The target is a META domain-containing protein from Bacteroidota, possibly just one domain of it, and the binder is a nanobody.

Target sequence: MKTPFLIVVLVLFTLNGCNTANNADDIEGYYTGTFQRGEIISNVTLNLNGKNFSGESDIAKFPAICNGNFTILNDMVTFDNLCPWTAEFDWSLILSNEWHFTIDYNKLTLTNSIGDIYILTK
Starting binder sequence: QVQLVESGGGLVQPGGSLRLSCAASGFTISSANMYWVRQAPGKGPEWLSHMSGLGGITKYTDSVKGRFTISRDNAKNTLYLQMNSLKPDDTAVYYCVAYPYRHPGEKYWGQGTQVTVSS

The predicted pose of the binder on its target:
Amino acid sequence: MKTPFLIVVLVLFTLNGCNTANNADDIEGYYTGTFQRGEIISNVTLNLNGKNFSGESDIAKFPAICNGNFTILNDMVTFDNLCPWTAEFDWSLILSNEWHFTIDYNKLTLTNSIGDIYILTK
Amino acid sequence: QVQLVESGGGLVQPGGSLRLSCAASGFTISSANMYWVRQAPGKGPEWLSHMSGLGGITKYTDSVKGRFTISRDNAKNTLYLQMNSLKPDDTAVYYCVAYPYRHPGEKYWGQGTQVTVSS
């Protein structure tokens, strides 16, 4: 039997005993997994912390993650990539813009409108 | 049927300006990620600018930042690239590229418009 922080105590939130339904809180973490476009798959890392993201790919610029900010609305996450990118690669590979996300415990899946998929585990 | 038609290119002297247009049909440009890409003779494609469909996010590569401005008119379903302070190195064929939200896995290129900057 777990008492929420609370007693209520004056504790306005509970880091340990609170089950919030806030998708932003569920999405945070340090993830590893894969990115896939068509038949090509790369290994990636993605850290989502606060309003910031950062990450890497084992195939250069496939995808291009680097770092930036993210915001969440319902089941969509929007990435604003803040890194300077050179002109000599396909910019649709930059982690930016809107992605649909789903969360199943420690698994985060991101899909976008052109069919790219991140499958991530923390 | 998705179609992109660029226009507005031409011959201009260094320091001049041009406004490129990309008229889209078959999809709504506010429901697509849009890009301007150029290719000079003997060189690979150079991705210049980006505008997201919904987020209002715009980005530019360093070589054009401050000189080029991407914009759109949703009522005319048209993307624009305002190019100021043109240099001979800007000589290229300019393409607009679209990734429409309802066409997963597909990207569309226009046929391009020639921009030539020379004295």

Every structure and every effect on binding described here comes from a prediction model, not from a laboratory test. Residues are numbered sequentially along each chain as shown.

Against the target, L54M + Y99F is predicted to make for a better binder. Binder residue 54, in CDR2, lies against the target's E98 both before and after. In CDR3, Y99 hydrogen-bonds to the target's S92 and packs on S92 and I114; F99 keeps the packing and gives up the hydrogen bond. Perhaps the greasier ring suits I114 well enough to cover that loss, but the two changes are not separated. Both go into the template.

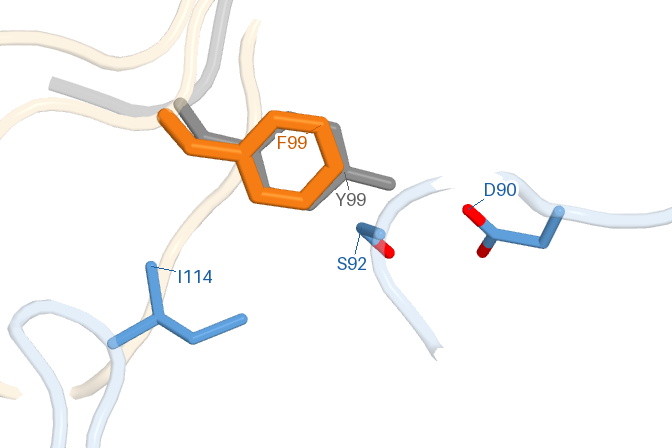
Y99F beside target residues D90, S92 and I114, with the old side chain in gray, the new one in orange and the target in blue. The close-ups each come from a single predicted structure, whose polar contacts are dashed; the text follows the consensus of the predictions, so the two can differ.

Y35F + R102H / the target: strongly unfavorable, by prediction. In the template, CDR1 residue Y35 packs on the target's W91 and S92, while R102 in CDR3 only grazes S113. The mutant no longer settles into a confident placement. F35 keeps the ring but loses the hydroxyl, which may matter beside polar S92, though R102H could equally be at fault. The template stands.

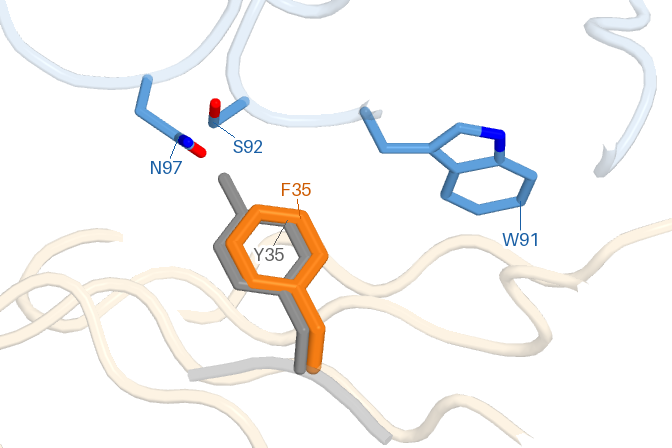
Y35F, drawn with target residues W91, S92 and N97.

What is modeled in this case is S52N + Y101S, and it appears to impair binding to the target severely. The template's S52, in CDR2, rests on the target's N97, and Y101, in CDR3, packs on S113 and hydrogen-bonds to E98. With both changed, the model finds no reliable pose. Serine is far smaller than tyrosine, so lost packing at 101 is a plausible cause, but N52 is not cleared. Neither change is kept.

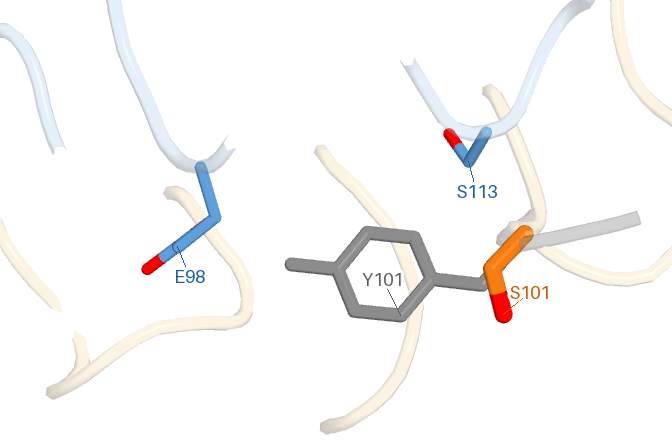
Y101S laid onto the earlier design's pose, with target residues E98 and S113.

Against the target, Y101Q is predicted to make for a far worse binder. This time the change stands alone. Glutamine is polar and could in principle still hydrogen-bond, yet the confident pose disappears, and with it the template's contacts to the target's S113 and E98. The likely shortfall is the aromatic ring. Y101 stays.

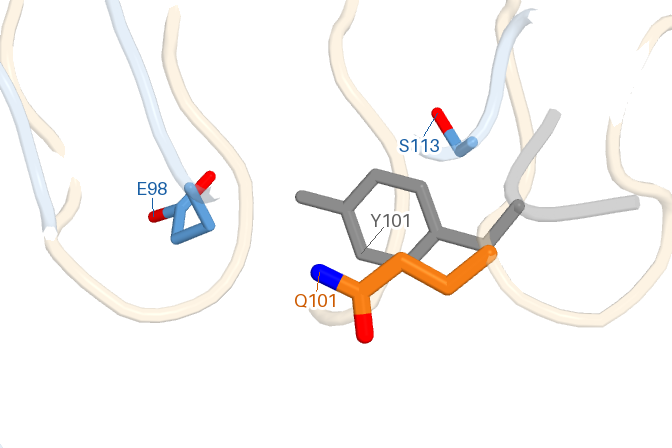
Y101Q at the same CDR3 position, facing target residues E98 and S113.

Y101F / the target: no real effect, by prediction. F101 still packs on the target's S113 but no longer hydrogen-bonds to E98. Since phenylalanine differs from tyrosine only by the hydroxyl, that bond seems to add little, and the ring appears to be what counts. With nothing gained, the template keeps Y101.

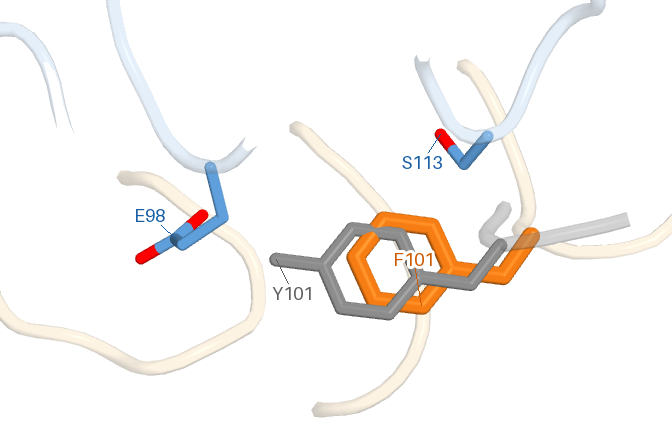
Y101F, with target residues E98 and S113.

What is modeled in this case is Y35W + S52K, and it appears to impair binding to the target severely. Y35 packs on the target's W91 and S92, and S52 on N97; the mutant holds no dependable pose in which to compare them. Both new side chains are much larger than the old, so crowding is a reasonable guess, with no way to say at which position. The template is unchanged.

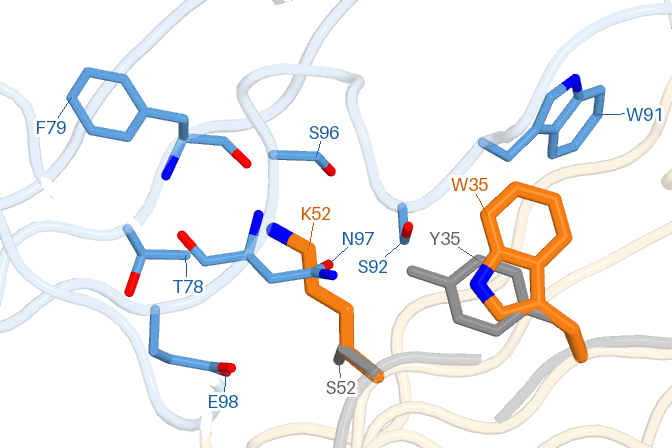
Y35W and S52K laid onto the earlier design's pose, with target residues T78, F79, W91, S92, S96, N97 and E98.

Against the target, F99L + P100T is predicted to make for a far worse binder. Both sit in CDR3. F99 packs on the target's S92 and I114, whereas P100 makes only marginal contact with S113 and I114. Confidence in the pose is lost. Leucine is greasy but not aromatic, so a ring may be needed at 99; losing the rigid proline could also contribute. Neither change is carried forward.

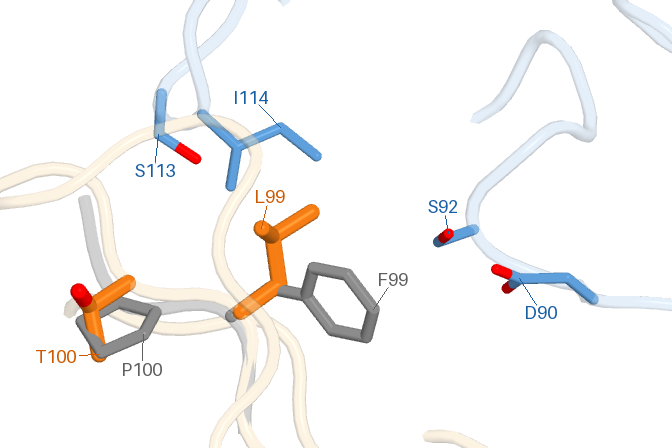
F99L and P100T laid onto the earlier design's pose, with target residues D90, S92, S113 and I114.

N33I + R102T / the target: strongly unfavorable, by prediction. N33, in CDR1, packs on the target's N97, and R102 skims S113. Isoleucine puts a greasy side chain against a polar asparagine, a poor match that may help explain why the model can no longer place the binder. R102T remains a possible contributor. The template stays put.

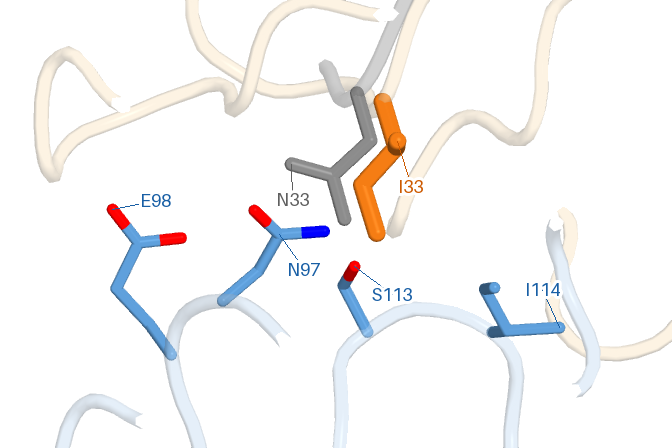
N33I, with target residues N97, E98, S113 and I114.

What is modeled in this case is H50Y + K107N, and it appears to impair binding to the target severely. In CDR2, H50 packs on the target's W91 and hydrogen-bonds to N97; in CDR3, K107 forms a salt bridge with D90. No trustworthy pose survives. Asparagine has no charge to offer D90, so that salt bridge cannot form, but the share owed to H50Y is unknown. Both original residues remain.

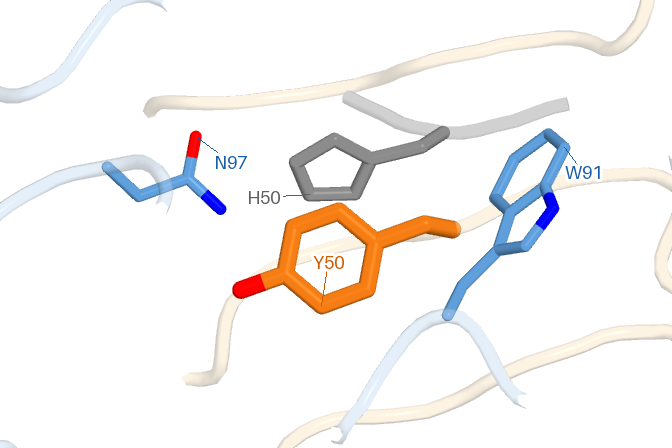
H50Y, with target residues W91 and N97.

Against the target, K59S + G105L is predicted to make for a far worse binder. K59, in CDR2, forms a salt bridge with the target's D80, and its side chain also hydrogen-bonds to the backbone of N81. G105, in CDR3, pairs backbone to backbone with I114. The mutant has no confident pose. Serine cannot replace lysine's charge, and leucine adds bulk where there was none; either could be responsible. The template is retained.

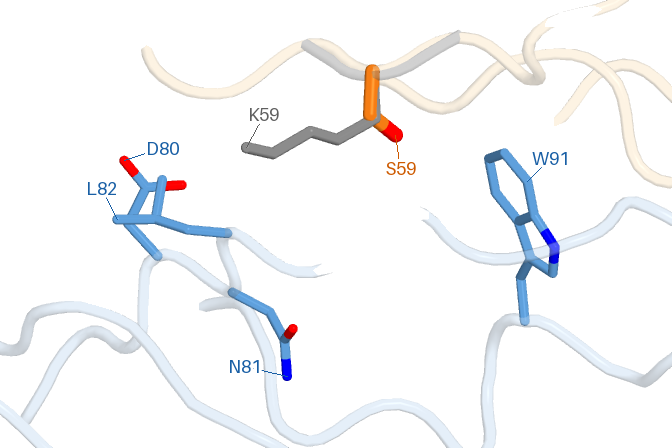
K59S laid onto the earlier design's pose, with target residues D80, N81, L82 and W91.

R102G + E106L / the target: strongly unfavorable, by prediction. These CDR3 residues have only fleeting contact with the target, R102 with S113 and E106 with I114, so the contacts do not explain so large a loss of confidence. Glycine's added flexibility might disturb the loop, but that is a guess. Neither change is adopted.

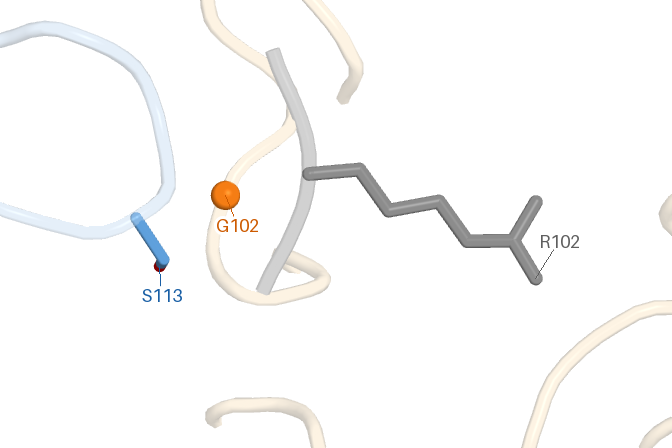
R102G laid onto the earlier design's pose, with target residue S113.

What is modeled in this case is H103Y, and it appears to impair binding to the target severely. H103, in CDR3, merely brushes the target's S113 and I114, yet the single change costs the model its confident pose. Little contact was there to lose, so the reason stays open. H103 remains in the template.

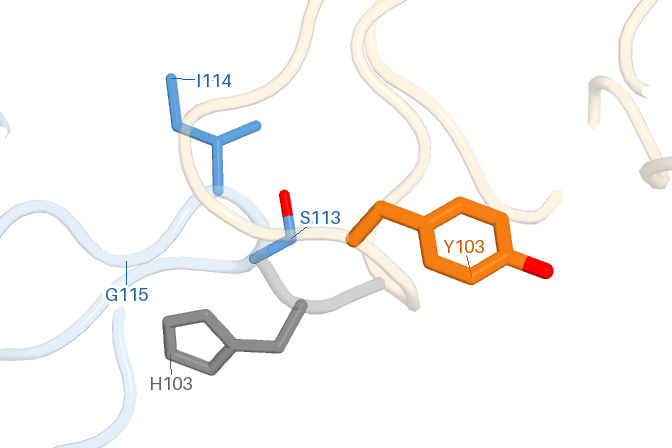
H103Y laid onto the earlier design's pose, with target residues S113, I114 and G115.

Against the target, N33D is predicted to make for a far better binder. In CDR1, N33 only packs on the target's N97; D33 hydrogen-bonds to it. Elsewhere, the binder's H50 and K59 now pack on the target's W85, and the T61 side chain hydrogen-bonds to W85's backbone, while S52 lets go of N97. A charged partner for polar N97 probably helps, along with the closer fit around W85. D33 joins the template.

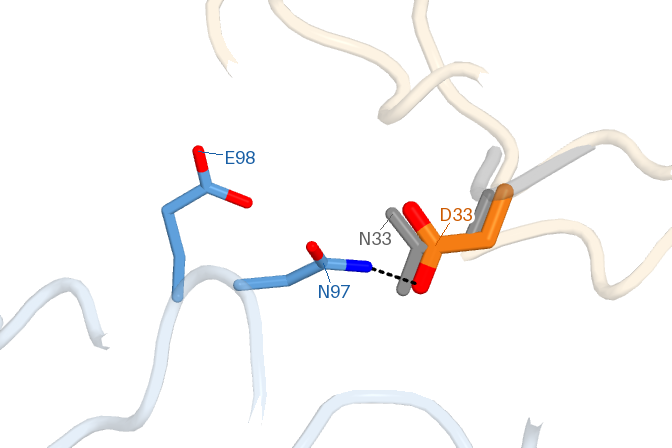
N33D, with target residues N97 and E98.

M54G + H103Y / the target: favorable, by prediction. In CDR2, M54 packs on the target's E98, and G54 touches nothing steadily. Residue 103 has no steady contact before or after, though nearby Y101 now also packs on I114. Losing a greasy side chain beside charged E98 may cost little. The pair is not separated, and H103Y alone did badly in an earlier template, so its effect seems to depend on context. Both changes are carried forward.

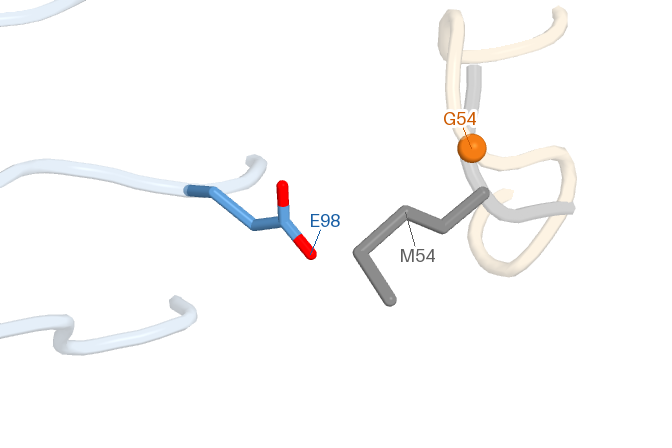
M54G, with target residue E98.

What is modeled in this case is G53Y, and it appears to impair binding to the target. G53, in CDR2, has no steady contact; Y53 both packs on and hydrogen-bonds to the target's E98. Meanwhile P104, in CDR3, loses its packing on I114. The bulky new side chain may gain its contact at the expense of the fit elsewhere. G53 stays.

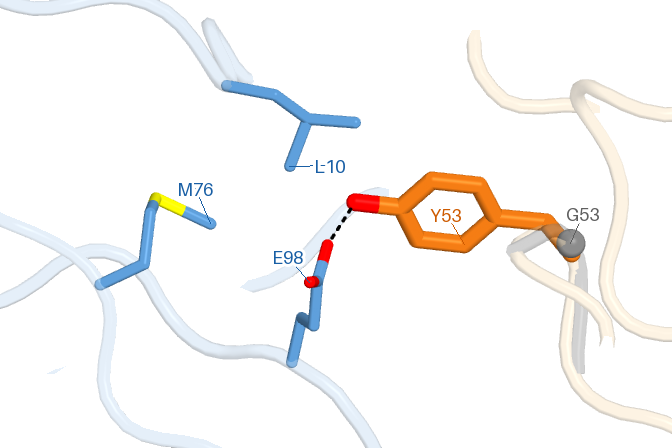
G53Y, the old binder laid onto the new pose, with target residues L10, M76 and E98.

The best design is therefore the template with D33, G54, F99 and Y103, predicted to be far better than the start.

Best binder sequence: QVQLVESGGGLVQPGGSLRLSCAASGFTISSADMYWVRQAPGKGPEWLSHMSGGGGITKYTDSVKGRFTISRDNAKNTLYLQMNSLKPDDTAVYYCVAFPYRYPGEKYWGQGTQVTVSS

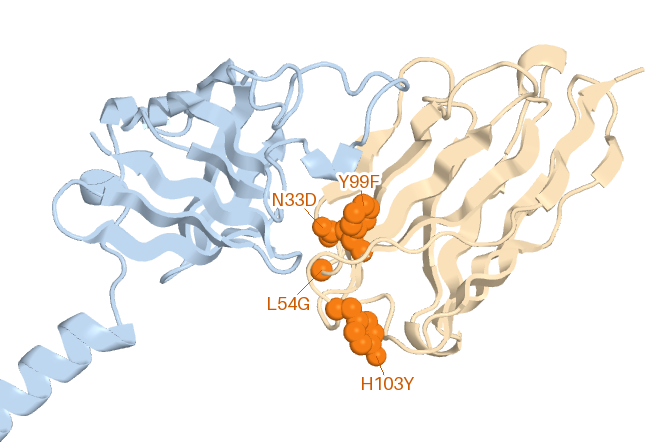
The whole complex, target in pale blue and binder in pale orange, with the changed side chains as orange spheres.

For this target, the predictions favor an aromatic residue at 101, where F matches Y and Q fails, and probably at 99 against S92 and I114. They favor aspartate at 33, facing N97. Y35 on W91 and S92, H50 on W91 and N97, and the lysines at 59 and 107 that pair with D80 and D90 are best left alone, although each was changed only alongside something else. G105, which pairs through its backbone with I114, deserves the same caution. Reaching for E98 looks unrewarding: losing the hydrogen bond from 101 changes little, and gaining contact from Y53 comes with a worse prediction. Small residues at 53 and 54 look safer, firmly at 53 and tentatively at 54. Finally, light contact does not make a CDR3 position free to vary: every mutant that changes R102 fails, always with a partner, and H103Y depends on its surroundings.